The starting design is a helical minibinder of 66 residues, modelled against a DUF4304 domain-containing protein from Bacteroidota.

Target sequence: MIKDKFKEIVKAGIYPPLKDAGFKKSGNHFIKKLDETQQVVTLQLSQGNSHEQLRFYFRCGILINGIKPEPRDLKSEVYADYRFSIDRVTNEFDNDQFDITNDTQIAPIAKKIEEVIKSELIPFFNKHETEKACIDFMTSQDSLQGSFDLIKYLCVNNQISHLEEYVIRLTKFLKSIKGQYSDPNTARKRVDKMISLISEFEKLTPELKEKIEKSW

Starting binder sequence: MTIKEQIDELLEVLKKNGLDEYKELVNSDDAIFFIFGGKNEEAFREEQLYILKEIIKNELGEDYFD

The two are predicted to dock like this:
């Protein structure tokens, strides 16, 4: 059965390298809890699976314990502060989806997946075990992911130079992608919300506001 | 049922079960640009639906949609 092939791929190629790296298995979730962060690999099964085809995806995530005041558990990648797919760390697959059919030979695909996990995914996770490493990484990306929580974090921790650099990056990024939104005002509304948030934390100076507006 | 209608129905499931705190995970613009490359509104709606279903399965039971 196709589900048995999936279980064999997990057993042969996915769980062993994750277990060796300290991840604990809970269903299709592999979770590693550290002092400052939690890390997860979630195997998402497609809704369109059949007796003849099973498709799954690697959905990965990192939760930064200190970015919010409340304790949180990383149960699945959807709860993470930073979410990514396997193609973030490797070019070894054509895309981030995996198809299993009755003709799939388990050993070759399991070995390839194991190699990627050991040589690319685990090293990525190891670079991002601390709060500082994660904050530095996320604020250096052209990405909206976690941006309001990151702005709050930088404001609360009085990291004003870092806040300025990050918000200018976000403003330029939002300008560059504004045409992808169906509502032409969506990107600008996000910039306005960022400004409002910085003002709420009393970190908005006239100079910073001018720099933001010039970047738009 | 449209994707928008499915999303609204599942948001109501969150509310009725005391899980409304998780709606911020669903409404994040980051979902558009994280998993599917941030290409379009359809990809955003598909990601919203995925997140909702995942939350519901984790909080209310893996077999909720069976």
């Amino acid at each position: 059965m196709i589900k048995d092939k999936f279980k064999e791929i997990v057993k042969a190629g996915i769980y062993p390298p994750l277990k060796d790296a300290g991840f604990k298995k809970s269903g299709n979730h592999f979770i590693k809890k550290l002092d400052e962060t939690q890390q997860v690999v979630t195997l998402q099964l497609s809704q369109g699976n059949s007796h003849e085809q099973l498709r799954f995806y690697f959905r990965c995530g990192i939760l930064i314990n200190g970015i919010k005041p409340e304790p949180r558990d990383l149960k699945s990648e959807v709860y993470a502060d930073y979410r990514f797919s396997i193609d973030r760390v490797t070019n070894e697959f054509d895309n981030d989806q995996f198809d299993i059919t009755n003709d799939t030979q388990i050993a070759p695909i399991a070995k390839k997946i194991e190699e990627v996990i050991k040589s690319e995914l685990i090293p990525f996770f190891n670079k991002h075990e601390t709060e500082k490493a994660c904050i530095d990484f996320m604020t250096s990306q052209d990405s909206l992911q976690g941006s309001f929580d990151l702005i709050k974090y930088l404001c609360v921790n009085n990291q004003i130079s870092h806040l300025e650099e990050y918000v200018i990056r976000l403003t330029k990024f939002l300008k560059s992608i504004k045409g992808q939104y169906s509502d032409p005002n969506t990107a600008r509304k996000r910039v306005d919300k960022m400004i409002s948030l910085i003002s709420e934390f009393e970190k908005l100076t006239p100079e910073l506001k001018e720099k933001i507006e010039k970047s738009w | 049922m449209t994707i928008k209608e499915q999303i609204d129905e599942l948001l109501e499931v969150l509310k009725k079960n005391g899980l409304d705190e998780y709606k911020e995970l669903v409404n994040s613009d980051d979902a558009i640009f994280f998993i599917f490359g941030g290409k379009n509104e359809e990809a955003f709606r598909e990601e919203q639906l995925y997140i909702l279903k995942e939350i519901i399965k984790n909080e209310l039971g893996e077999d909720y949609f069976d």

The binder's fourth helix runs across a charged part of the target. Its Glu47 forms salt bridges with target Arg59 and Arg83, Tyr50 hydrogen-bonds to target Glu77, and Glu54 to target Ser76. Binder Glu59 pairs with target Lys75 and hydrogen-bonds to target Tyr79. Binder Tyr22, Leu25 and Asn58 surround that same tyrosine, while Ile51 rests on target Val78 and Arg83. Farther along the surface, binder Phe33 and Phe34 supply aromatic packing, and Asp29 and Asp30 pair with target Arg190.

All structures and binding outcomes here come from computation, not measurement. Each candidate is compared with the template, the best design so far, and its edits are kept only if it improves on that design.

Relative to the template, Phe36→Met with Ile51→Met leaves the predicted association about the same. Binder position 36 has no lasting contact in either form, and Met51 covers target Val78 and Arg83 as isoleucine does, suggesting that a flexible hydrophobic chain can fill this space. Binder Ile55 gains packing on target Tyr79, while Glu54 loses its hydrogen bond. Neither edit is kept.

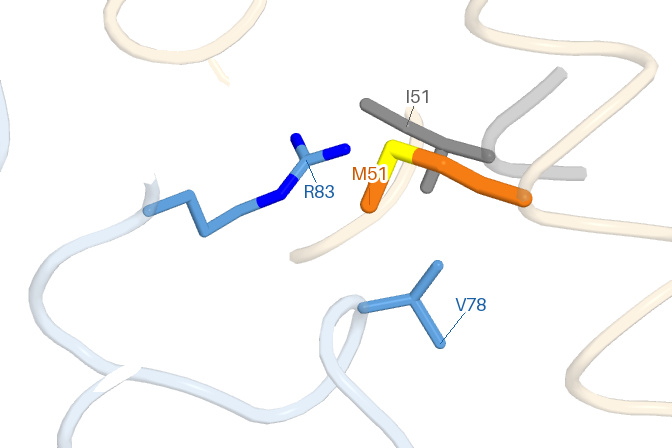
Ile51→Met beside target Val78 and Arg83, with the old side chain gray, the new one orange and target residues blue. In every panel, a dashed line is a polar contact in that particular model; the text goes by what most predictions agree on, which may be fewer bonds.

The predicted affinity of the Ile35→Ala and Glu59→Ile candidate comes out far behind. It has no reliable placement on the target, so its contacts cannot be read. In the template, binder Ile35 makes no persistent contact, whereas Glu59 engages target Lys75 and Tyr79. Isoleucine offers neither charge nor a side-chain hydrogen bond, a plausible cost, though the alanine may contribute.

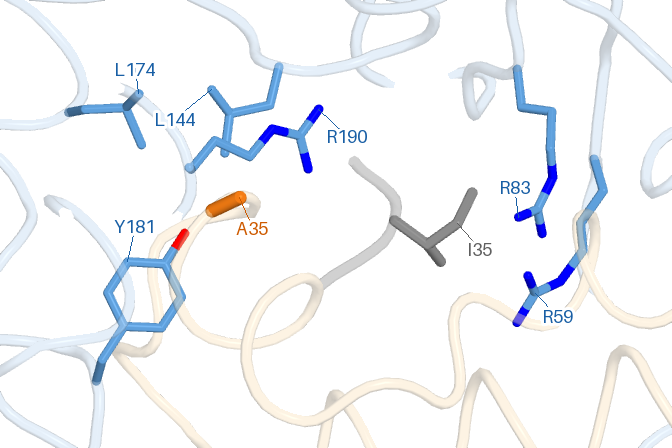
Ile35→Ala laid onto the earlier pose, with target residues including Arg59, Arg83 and Leu144.

Introducing Tyr22→Glu and Glu59→Asp sharply decreases predicted affinity. Both original side chains touch target Tyr79, and neither replacement holds a contact. Aspartate keeps the charge but is one carbon shorter, perhaps too short to reach target Lys75. The binder also shifts, and its Asp29 loses the salt bridge to target Arg190.

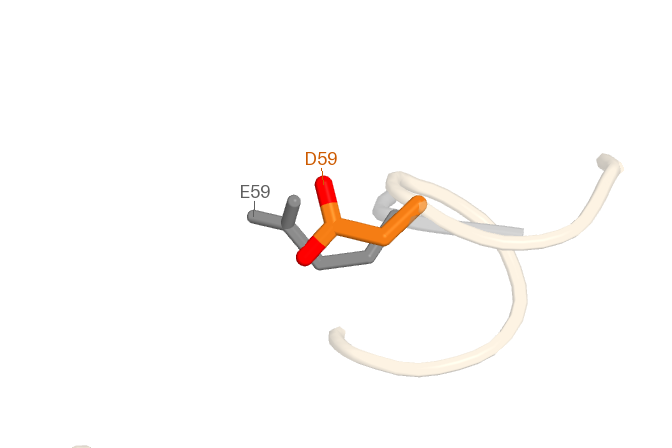
Glu59→Asp with the old binder laid onto the new pose, where no target residue is near enough to draw.

The outcome of Asp29→Gln with Ile51→Phe is a large predicted loss of binding. The binder adopts a different pose, in which neutral Gln29 only grazes target Arg83 and the salt bridge to target Arg190 is gone. Phe51 still meets target Val78 and Arg83, but a rigid ring may be harder to accommodate than isoleucine or methionine.

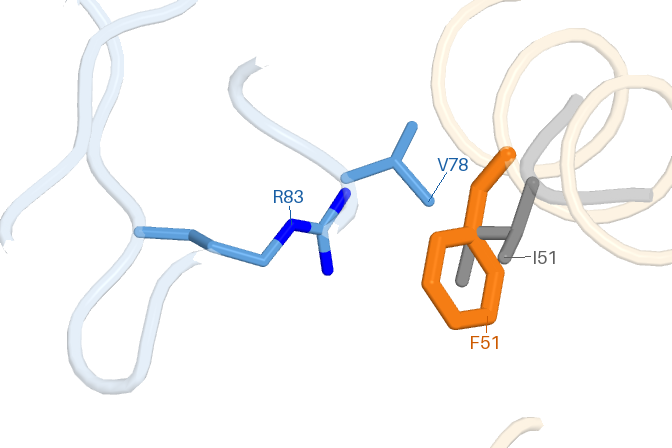
Ile51→Phe next to target Val78 and Arg83.

What Ile35→Leu and Tyr50→Arg do to predicted binding is weaken it. Leu35, like the isoleucine, has no stable contact. Arg50 hydrogen-bonds to target Gln44 and pairs with target Glu77, but gives up the tyrosine's packing on target Arg59 and Val78. It also brings positive charge near target Arg59 and Arg83, and binder Glu47 loses its bridge to the former. A new salt bridge may not repay such disruption.

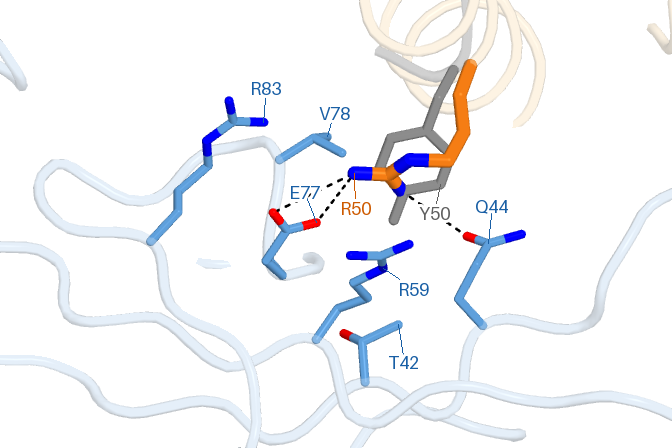
Tyr50→Arg among target Gln44, Arg59, Glu77, Val78 and Arg83.

The candidate carrying Phe34→Ile and Glu54→Leu is classed as strongly affinity-reducing in the prediction. No dependable pose emerges. In the template, binder Phe34 lies against target Arg83 and Phe84, and Glu54 hydrogen-bonds to target Ser76. Leucine cannot make that bond, and isoleucine changes the packing shape, but their effects cannot be separated.

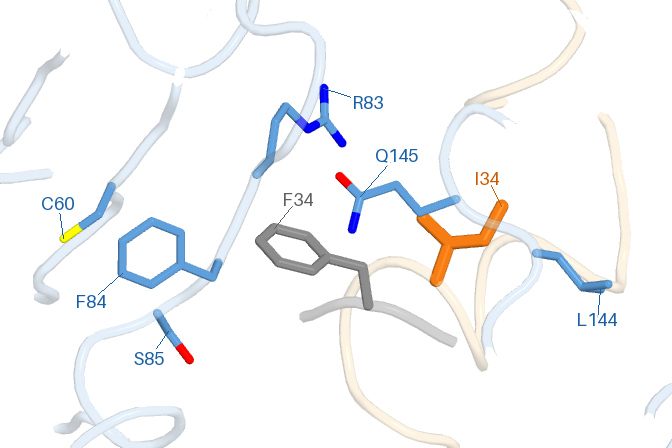
Phe34→Ile near target Arg83, Phe84, Leu144 and Gln145.

Compared with the template, Phe33→Tyr with Glu47→Ile greatly weakens the modelled association. Binder Phe33 sits against target Leu144, Ile177 and Tyr181, whereas Tyr33 merely brushes Tyr181 in a shifted pose. Ile47 has no sustained contact in place of the glutamate's salt bridges. The added hydroxyl may suit a hydrophobic patch poorly, and nonpolar isoleucine cannot balance the target's arginines.

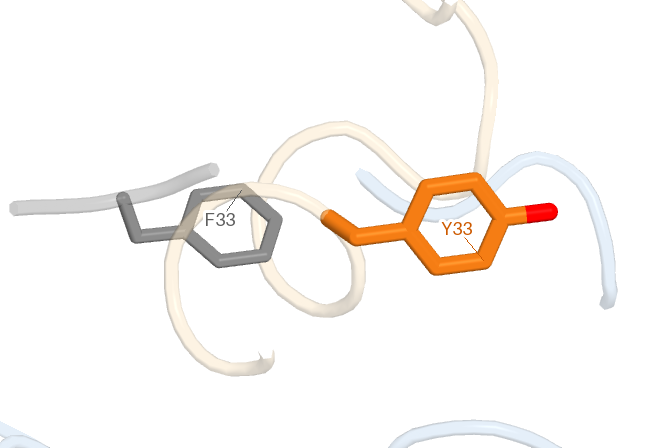
Phe33→Tyr with the old binder laid onto the new pose, and no target residue within drawing range.

Set against the template, the Glu41→Arg and Glu47→Asp candidate falls far behind in predicted affinity. Its position on the target is uncertain. Binder Glu41 has no regular contact to lose, which directs suspicion toward position 47, where aspartate may fall short of target Arg59 and Arg83. Reversing the charge at 41 near an arginine-rich surface could also matter.

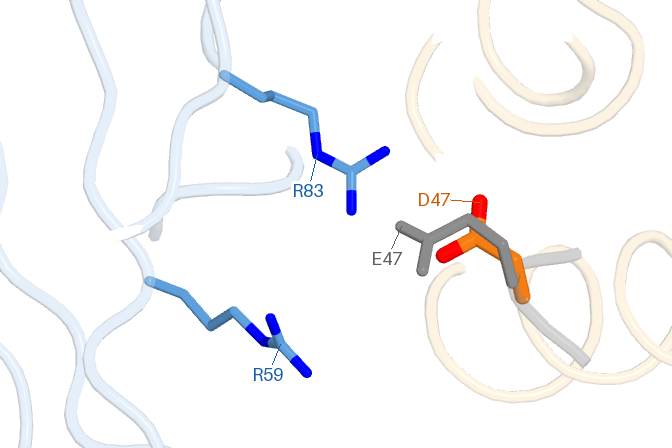
Edit Glu47→Asp with target Arg59 and Arg83.

Putting Ile51→Thr and Glu59→Ala into the binder lowers its predicted affinity substantially. Thr51 retains packing on target Val78 and hydrogen-bonds to target Arg83, but Ala59 reaches neither target Lys75 nor Tyr79. The binder shifts, drawing its Asp30 away from target Gln145 and Gly146. As with the earlier replacements of Glu59, losing the long acidic side chain is a likely contributor.

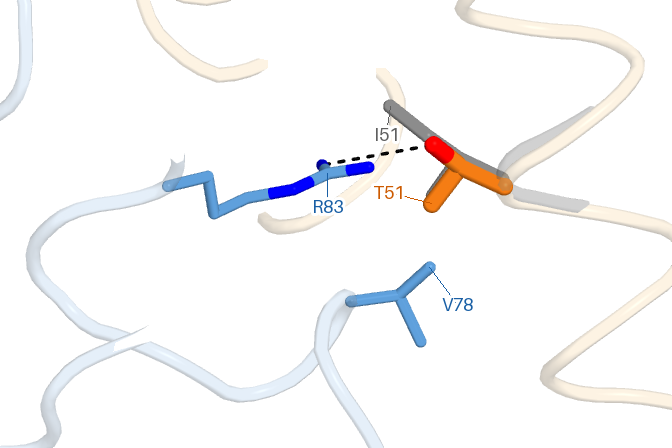
Ile51→Thr beside target Val78 and Arg83.

The result of Phe34→Asp with Glu47→Phe is a steep loss of computed binding. The model finds no convincing arrangement for the pair. Phenylalanine at binder position 47 cannot form salt bridges with target Arg59 and Arg83, and placing an acid at 34, where the old ring also touches Arg83, does not rescue the candidate.

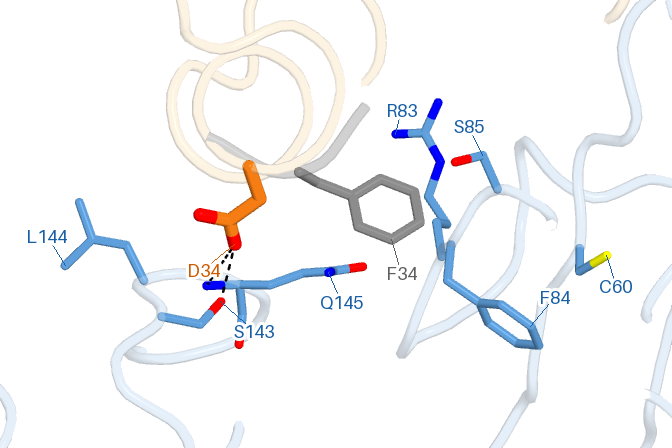
Phe34→Asp near target Arg83, Phe84, Leu144 and Gln145.

The predicted effect of Glu47→Asp and Tyr50→Phe is to weaken binding greatly. Again the pose is unresolved. Both edits look conservative, yet one shortens the acid facing the target's arginines and the other removes the hydroxyl that bonds to target Glu77. Asp47 has now accompanied a large loss with different partners, which suggests that length matters as well as charge.

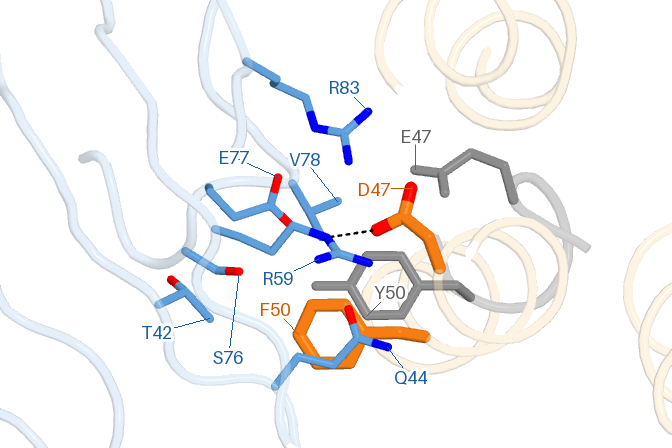
Tyr50→Phe and Glu47→Asp among target Gln44, Arg59, Glu77, Val78 and Arg83.

Lys39→Phe with Asn58→Ser is predicted to be affinity-enhancing. Binder Ser58 keeps the asparagine's packing on target Tyr79 and adds a hydrogen bond to it. Phe39 only skims target Gln180, as the lysine does. The new bond could help, as could removing a positive charge, but neither edit is tested alone. Both are carried forward in the new template.

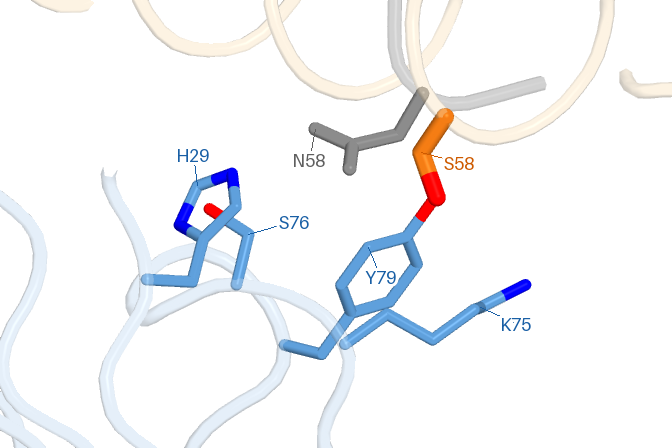
Asn58→Ser with target His29, Lys75, Ser76 and Tyr79.

Relative to this template, Phe34→Trp with Glu54→Ser makes little difference to the predicted association. Binder Phe34 by now has no consistent contact, while the larger Trp34 reaches target Tyr181. Ser54 stays against target Val78 but drops the hydrogen bond to target Ser76, and binder Ser58 loses its bond to target Tyr79. Gains and losses may cancel, and the template stands.

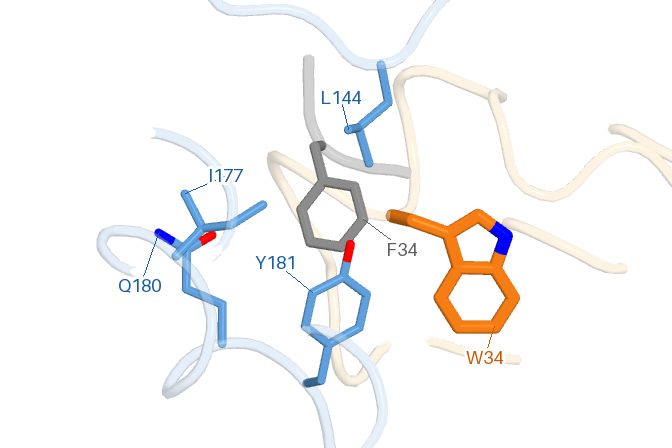
Phe34→Trp near target Leu144, Ile177, Gln180 and Tyr181.

The expected affinity of the Leu25→Ile and Ile35→Pro candidate comes out roughly even. Binder Leu25 lightly touches target Val78, and Ile25 grazes both that residue and Tyr79. Position 35 has no firm contact before or after, which may be why proline is tolerated in this setting. Neither edit is retained.

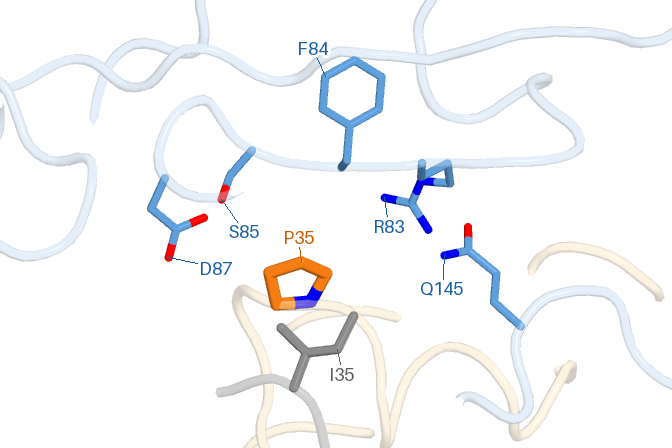
Ile35→Pro near target Arg83, Phe84 and Gln145.

Introducing Phe36→Tyr and Lys53→Met leaves predicted affinity essentially unchanged. Binder position 36 again stays out of the interface. Met53 packs against target Gln47, which the lysine scarcely reaches, while binder Ser58 loses its hydrogen bond. The added packing brings no net benefit, so the template stays.

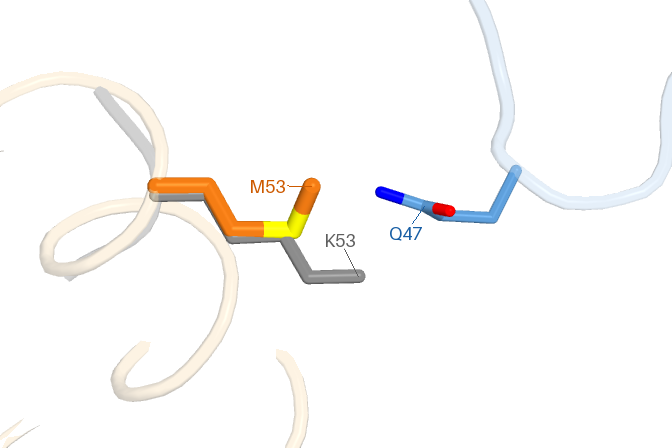
Lys53→Met beside target Gln47.

The outcome of Phe34→Asn with Lys57→Met is a predicted gain in binding. Asn34 hydrogen-bonds to the backbone of target Arg83, where the template's phenylalanine has no lasting partner. Position 57 makes no regular contact either way. Nearby, binder Phe33 gains packing on target Phe173, Ile35 on target Phe84 and Phe39 on target Tyr181, although Ser58 loses its hydrogen bond. The small amide may let this region settle closer, but Met57 could contribute indirectly. Both edits enter the template.

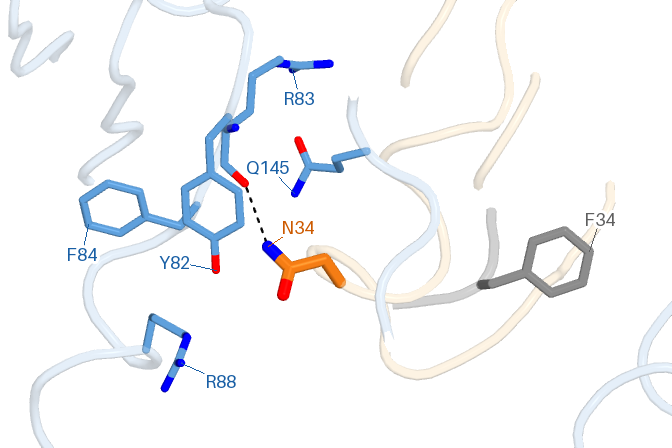
Phe34→Asn with the old binder laid onto the new pose, near target Tyr82, Arg83, Phe84 and Arg88.

What Ile35→Pro and Gly38→Asp do to predicted binding is weaken it severely. Binder Ile35 now lies against target Arg59, Arg83 and Phe84, whereas Pro35 only brushes target Arg83 and Gln145. Binder Asn34 loses its backbone partner, and Asp38 lacks the glycine's faint contact with target Gln180. Proline, tolerated earlier, may cost more once position 35 is engaged, though replacing a flexible loop glycine could also be responsible. Both edits are dropped.

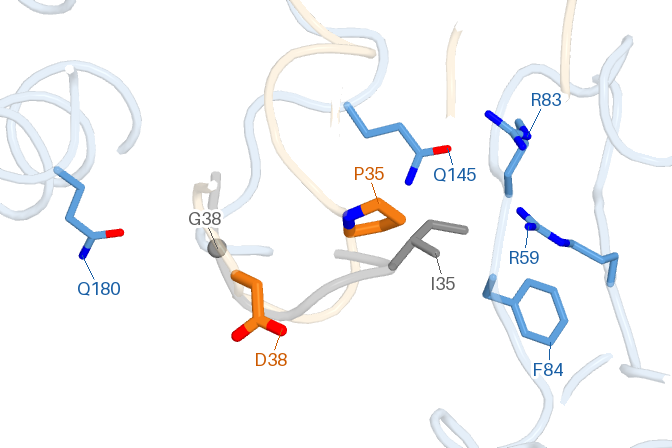
Ile35→Pro and Gly38→Asp with target Arg59, Arg83, Phe84, Gln145 and Gln180.

The best design overall carries Phe34→Asn, Lys39→Phe, Lys57→Met and Asn58→Ser. It is predicted to bind far better than the start, with a confidently modelled interface.

Final binder sequence: MTIKEQIDELLEVLKKNGLDEYKELVNSDDAIFNIFGGFNEEAFREEQLYILKEIIMSELGEDYFD

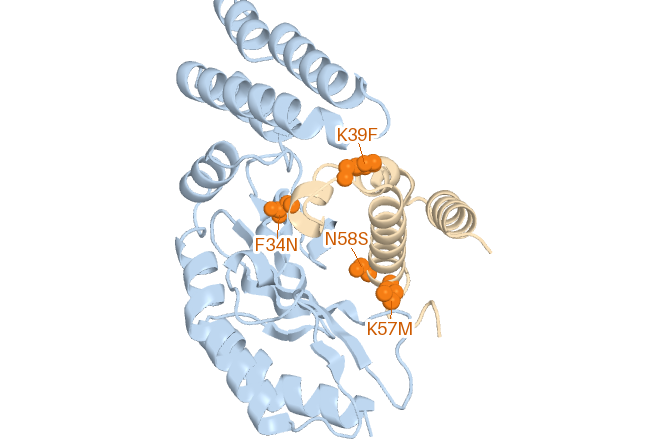
The whole final complex, with the target pale blue, the binder pale orange and side chains that differ from the start as orange spheres.

For this target, the predictions favor long acidic side chains at binder positions 47 and 59, the first facing target Arg59 and Arg83, the second target Lys75 and Tyr79. Every candidate that replaces either glutamate fares far worse, even with aspartate, although each carries another edit too. Between them, the models favor tyrosine at 50, combining packing with a hydrogen bond to target Glu77, and isoleucine or methionine at 51 over target Val78. Binder Tyr22, Ile55 and Ser58 gather around target Tyr79.

On the other side of the interface, the favored binder has Asp30 paired with target Arg190, Phe33 against target Phe173 and Ile177, and Phe39 against target Tyr181. A small amide at 34 reaches the backbone of target Arg83, with hydrophobic Ile35 packed alongside. Positions 36 and 53 appear more forgiving. The predictions argue against shortening or neutralizing the key glutamates, placing positive charge beside the target's arginines, and disturbing the stretch from 33 to 39 once it sits snugly on the target.